Designing a minibinder against a Symbiopectobacterium C-type lysozyme inhibitor domain-containing protein

The target is a C-type lysozyme inhibitor domain-containing protein from Symbiopectobacterium.

Target sequence: MNYRAVIPLALLLLLTAGCSAPQGMNCQGEVKTLPGHPIGMTSAIIIDNTVAFSVLMPKQRIESGLLHSVDSSRYVPWAVTKEGYLAQRLSGNRFCIINPEKNEYTIYQCQ

Starting minibinder: SNSPEEEAALAEELERLTAAFFSIAAKIIIGRRKRGGHPSEKDKREDRELIRELKEALAAVRETMAKMEGGEEEAEALDKQLEDILEEAKAN

Predicted starting complex, target first:
């Protein structure tokens, strides 16, 4: 079966266009201790597909994995990441990363 | 009733208390992942202490939320979500 050459170029272009990665959001986060003291600002690109999100930084990447409690607006979806963080999807433009080892959390506000 | 300044202070406190609750939940889940299916007696004691702390943190979140406008109804709804998290943290 040698029909590889018969696929129209326009169809191939549509397939590659459909494989584009989701757009990342530019986000700013304030890092706080658990008592609530601000200790710094950070930035990240967040890629969100509603059931999971990724936080991209120059030297680190955090993957939420599949979020729990994705039902409606009643519950905050959350997951414990393989890096040992707690990730929360607060909204389509607000995300939280809690570092229990350092007793710190960051709320990212995205453009 | 609360002034806008009092409501803002309660919201900041709620943010902190909620972060503390989820930090304890993460410690429970991470600890269980490390131990696997055969916890020692020491592991069981540490787990019970973290669960006690989790319940105390939940109570603090609930108390603060109840002081906010409309917060008693929201606290009851949050209790269900936090109970689900507690159950997830206790289950392996």

All structures and outcomes here are computed predictions of the interface, and none has been checked by experiment.

The first variant, R16Q in the binder's first helix, was predicted to be neutral. Glutamine lay against the target's loop residues P35 and G36 just as arginine had, suggesting that this contact did not need a positive charge. The starting design remained the best design so far.

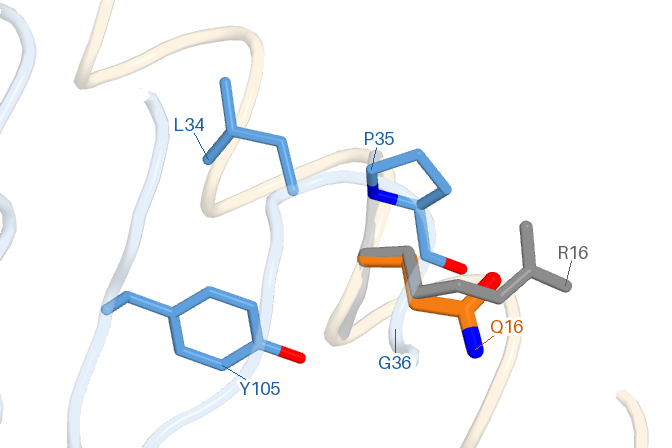
R16Q near target P35 and G36, with the old side chain in gray, the new one in orange and target residues in blue. Here and below, any dashes link polar atoms that lie close in one sampled model; the text follows the consensus of the predictions, so the two can differ.

R16L+I29V, both in helix 1, was predicted to be strongly deleterious. Leucine kept target P35 and G36 and reached Y105, but the shorter valine held only target V80, where isoleucine had also covered W78. Binder S23 and A26 lost target L34 and P100, respectively. Either replacement could have been responsible.

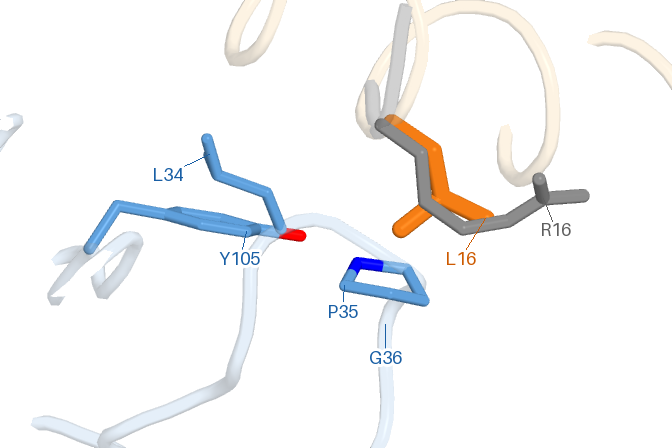
R16L with target L34, P35, G36 and Y105.

For E15Q in helix 1, the prediction was deleterious. Glutamate had formed a salt bridge with target K32 and a hydrogen bond to Y105. Glutamine still rested against target Y105 and I107 but made neither polar interaction. Since the two side chains are similar in size, the charge probably mattered.

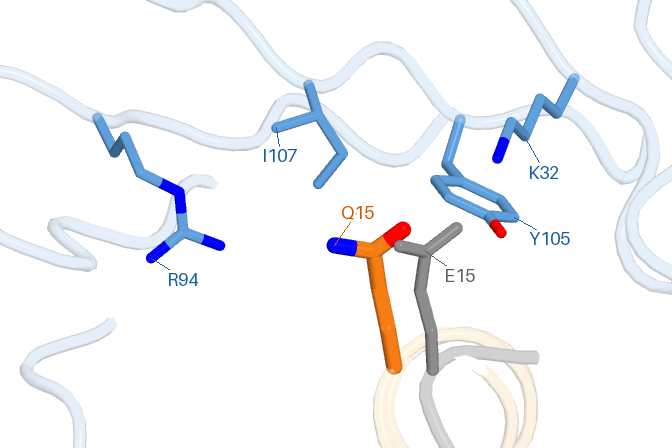
E15Q with target K32, R94, Y105 and I107.

A26K, further along helix 1, was predicted to be strongly deleterious, and the binder could no longer be placed reliably. Alanine had fitted against target L86 and P100, a nonpolar spot that likely had no room for a long, charged side chain.

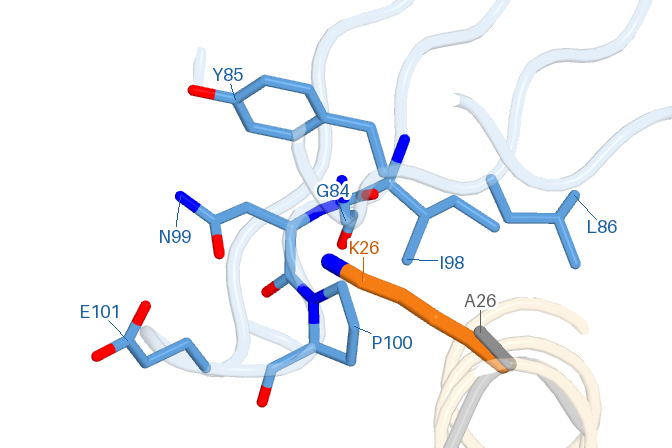
A26K laid onto the earlier design's pose, near target L86, I98 and P100.

R33Y+D84L, in helices 1 and 3, also came out as strongly deleterious in the prediction. Arginine had lain against target V80 and hydrogen-bonded to its backbone, whereas tyrosine made no lasting contact. Position 84 merely went from grazing target Y75 to grazing W78, and binder Q81 gained a hydrogen bond to W78. Losing the arginine is a plausible cause, but it was not tested alone.

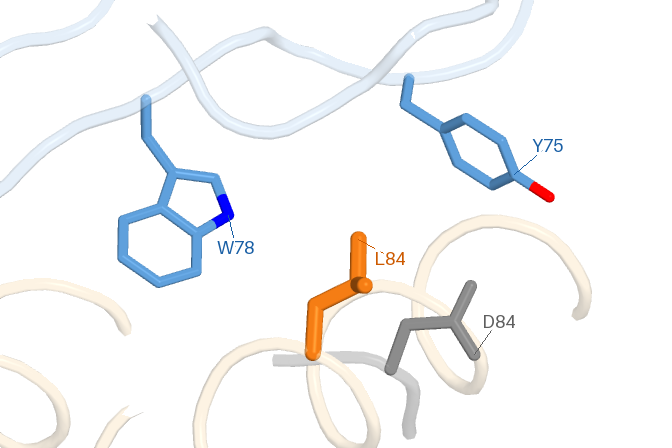
D84L with target Y75 and W78.

Q81D in helix 3 was predicted to be beneficial. Glutamine had touched target Y75 and V76 and bonded to the V76 backbone. Aspartate instead lay against target R74 and hydrogen-bonded to S69 and the Y75 backbone. Binder T18 and M65 gained contact with target Y75, and binder F22 with V76. A short acidic side chain seemed to suit this arginine-bearing loop, and the variant became the best design so far.

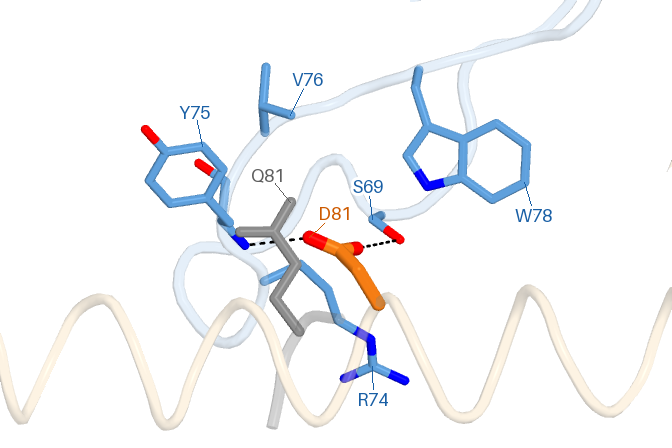
Q81D with target S69, R74, Y75 and V76.

On that background, D84E was predicted to be strongly deleterious. In the Q81D design, binder D84 had a hydrogen bond to target S69 and a salt bridge with R74. Glutamate exchanged these for a hydrogen bond to W78. Binder K80 gained target Y75, but the new contacts of binder T18, F22 and M65 vanished. The charge was unchanged, so the extra methylene probably put the carboxylate in the wrong place.

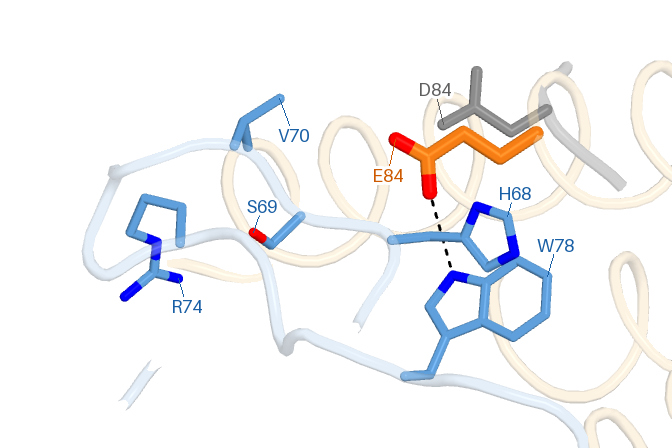
D84E with target S69, R74 and W78.

The prediction for G31A+D81Q was deleterious. Position 31 in helix 1 stayed clear of the target. Glutamine 81 returned to the target's V76 backbone, giving up the aspartate's links to S69 and R74, while binder T18 lost target Y75 and binder F22 lost V76 and W78. This fitted a preference for aspartate here, though G31A may have contributed.

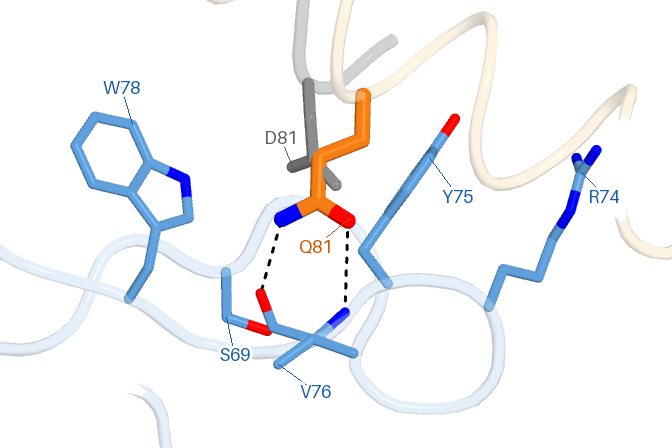
D81Q with target S69, R74, Y75 and V76.

L14W+D84Q was predicted to be strongly deleterious. Position 14 in helix 1 only brushed the target, at Y75 before and V76 after. Glutamine 84 traded target S69 and R74 for a hydrogen bond to H68 and contact with W78. Binder E15 also left target K32 and Y105 for R94, with binder E12 taking over K32, which suggests that helix 1 had shifted.

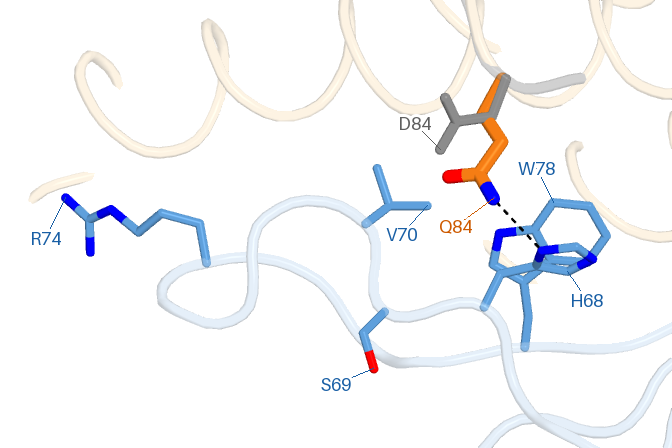
D84Q with target H68, S69, R74 and W78.

With E15I+I85F, the predicted effect was strongly deleterious, and no dependable binding pose emerged. Isoleucine could not reproduce the glutamate's polar bonds to target K32 and Y105, and phenylalanine added bulk where binder I85 in helix 3 had met target W78. Their separate effects could not be told apart.

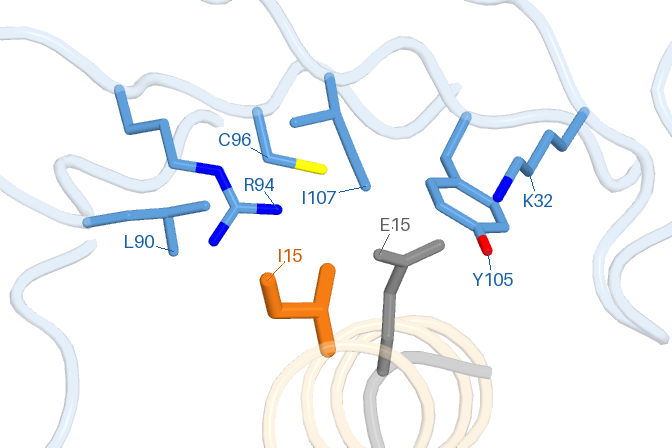
E15I with target K32, Y105 and I107.

A19I+K80W, in helices 1 and 3, was predicted to be strongly deleterious. Alanine had touched only target Y105, while isoleucine also reached C96, I98 and I107. Position 80 moved from target S73 and R74 to Y75 and a hydrogen bond with the R74 backbone. Meanwhile, binder E15 again abandoned target K32 and Y105 for R94. The added bulk may have bought new contacts by displacing more useful ones.

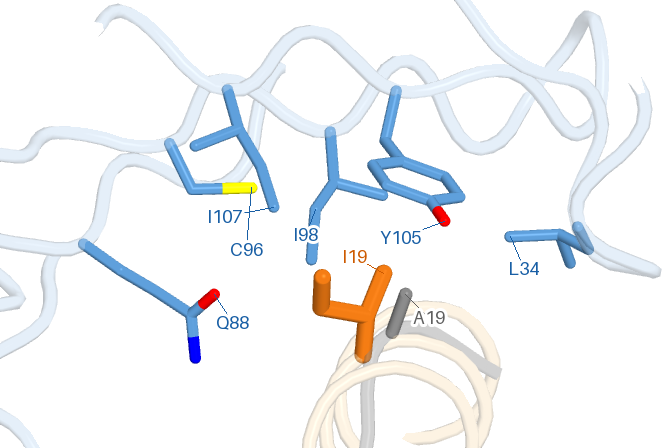
A19I with target C96, I98, Y105 and I107.

R35Y, at the far end of helix 1, was predicted to be strongly deleterious as well. Neither side chain engaged the target consistently, yet binder T18 and M65 lost target Y75, and binder F22 lost V76. The contacts at position 35 did not explain this.

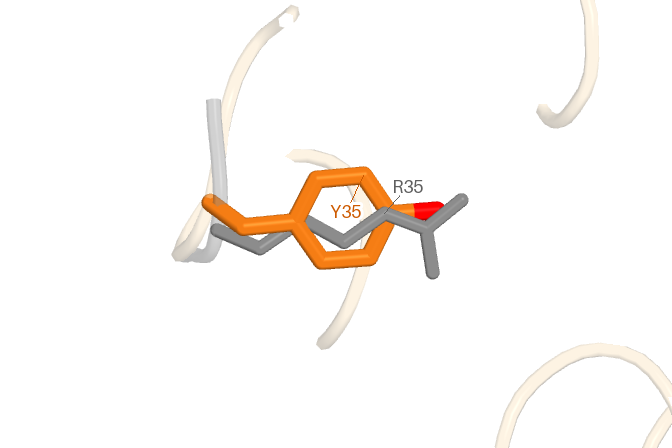
R35Y, with no target residue close enough to be drawn.

For R16K+I29T, the prediction was strongly deleterious, with the binder's placement left uncertain. Arginine had by now been hydrogen-bonded to the target's P35 backbone, besides touching P35 and G36. Threonine put a smaller, polar group where isoleucine had covered target W78 and V80. As with I29V, shrinking position 29 was a reasonable suspect, but position 16 changed both times.

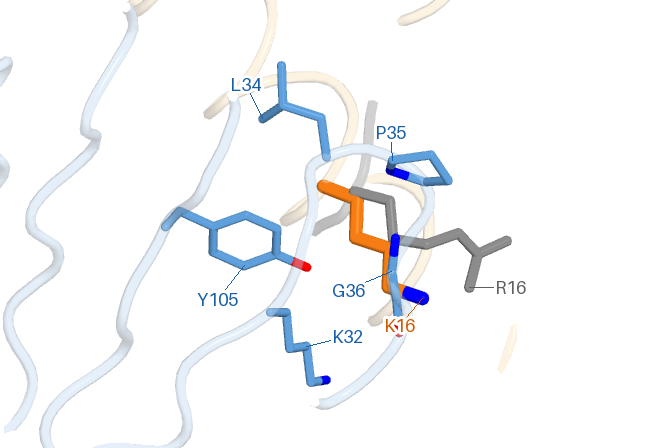
R16K laid onto the earlier design's pose, near target P35 and G36.

E15N+D81Y was predicted to be strongly deleterious and gave no trustworthy model of the complex. It removed the carboxylate paired with target K32 and the one beside target R74, so it may have weakened both regions at once.

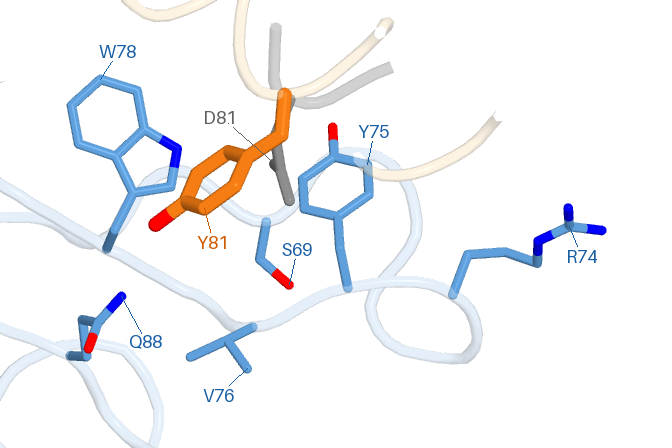
D81Y with target S69, R74 and Y75.

S23N+K55E was predicted to be beneficial. In helix 1, serine had touched only target L34, whereas asparagine also reached I98 and P100 and hydrogen-bonded to N103. Position 55 in helix 2 stayed off the interface. Binder D81 gained a salt bridge with target R74, although binder K80 now sat near that same positive charge. Binder F22 switched from target V76 to Y75, which binder M65 and E74 left. Asparagine's reach and amide offered the most direct explanation, but K55E was never separated from it. Both were carried forward in the new best design so far.

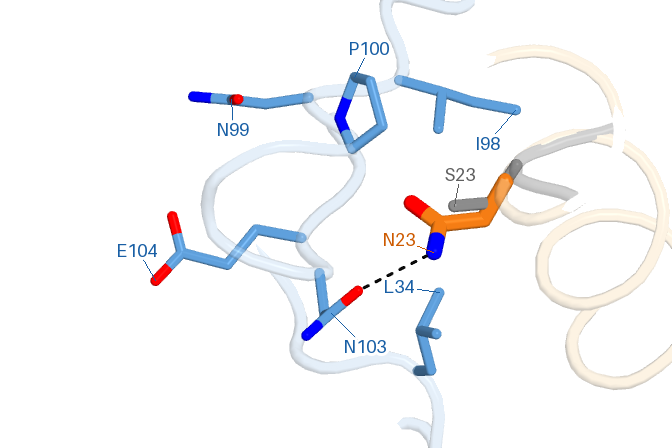
S23N with target L34, I98, P100 and N103.

A19L+F22K, both in helix 1, was predicted to be deleterious. Leucine added target I98 to the Y105 contact. Phenylalanine had nestled among target Y75, W78 and L86, but lysine turned to I98 and a hydrogen bond with Q88, leaving that hydrophobic patch. Binder E15 lost its polar bonds to target K32 and Y105, as it had in the variant containing A19I.

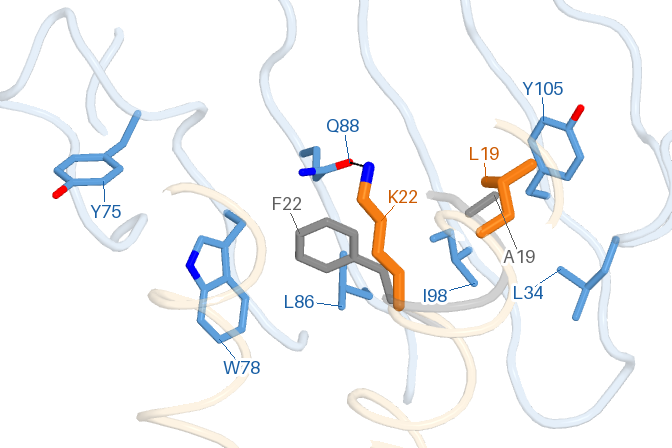
A19L+F22K with target Y75, W78, L86, Q88, I98 and Y105.

The predicted effect of N23G+I85F was strongly deleterious. Glycine lost target L34 and the N103 hydrogen bond and only skimmed I98 and P100; it also tends to destabilize helices. Phenylalanine 85 still met target W78, but binder F22 no longer did, and binder E15 swapped target K32 and Y105 for R94. Either replacement might have unsettled the fit.

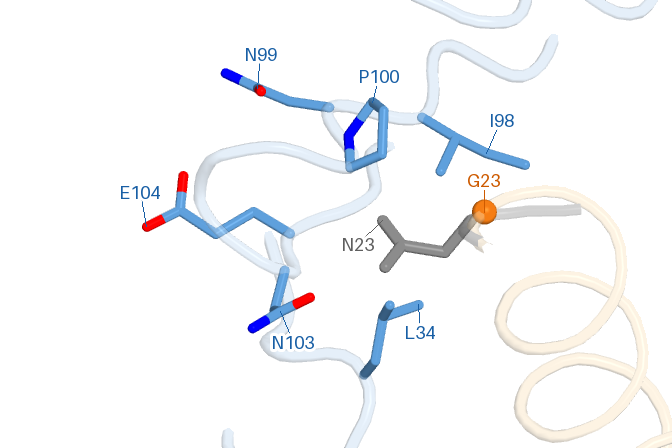
N23G with target L34, I98, P100 and N103.

K80R+D81Q was predicted to be neutral, leaving the best design so far unchanged. Glutamine gave up the salt bridge with target R74 and bonded to the backbone of V76 instead of Y75, while binder T18 and F22 lost Y75. Arginine 80, however, avoided the lysine's close approach to target R74. Relief of that repulsion may have offset the losses, or D81 may have mattered less in this background.

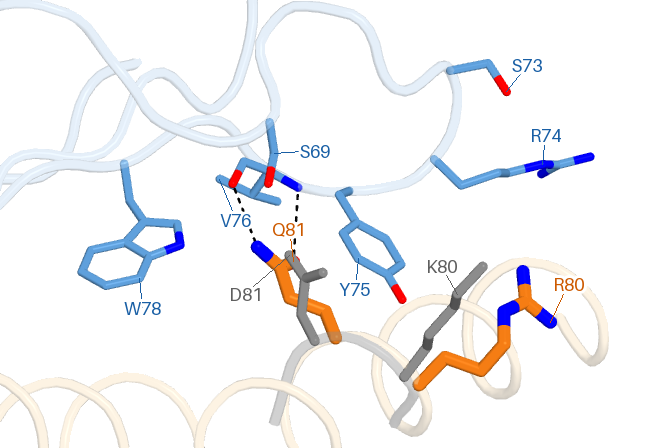
K80R+D81Q with target R74, Y75 and V76.

The best design overall was the start plus S23N+K55E+Q81D. It was predicted to be far better than the starting design, and its interface was modelled with confidence.

Final sequence: SNSPEEEAALAEELERLTAAFFNIAAKIIIGRRKRGGHPSEKDKREDRELIRELEEALAAVRETMAKMEGGEEEAEALDKDLEDILEEAKAN

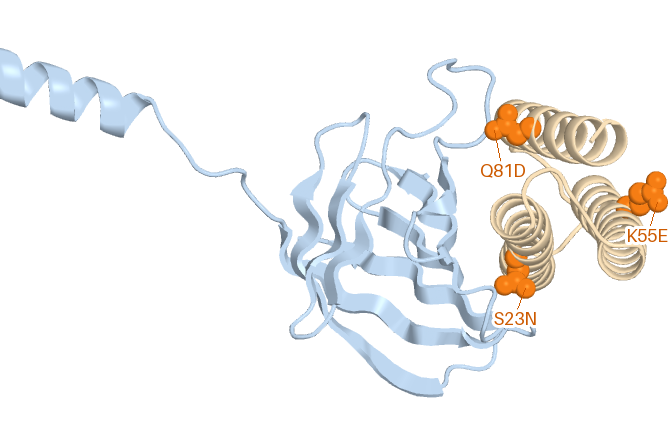
The final complex, with the target in pale blue, the binder in pale orange and side chains that differ from the start as orange spheres.

Against this target, the predictions favored a first helix with glutamate at 15 for target K32 and Y105, and a small residue at 26 against target L86 and P100. Position 16 accepted glutamine in the starting design. With less certainty, because these positions changed only in pairs, they favored alanine at 19, phenylalanine at 22 for target Y75, W78 and L86, asparagine at 23 for target N103, isoleucine at 29 for target W78 and V80, and arginine at 33 for the target's V80 backbone.

On helix 3, the predictions favored short acidic side chains facing target R74: aspartate at 84, where even glutamate fared poorly, and aspartate at 81, where the advantage depended on context. Isoleucine at 85 supplied contact with target W78. The predictions argued against neutralizing binder E15, putting lysine at 26, lengthening D84, or adding bulk that came with the loss of E15's polar bonds. They also cautioned against treating a residue such as binder R35 as free to change just because it lay off the interface.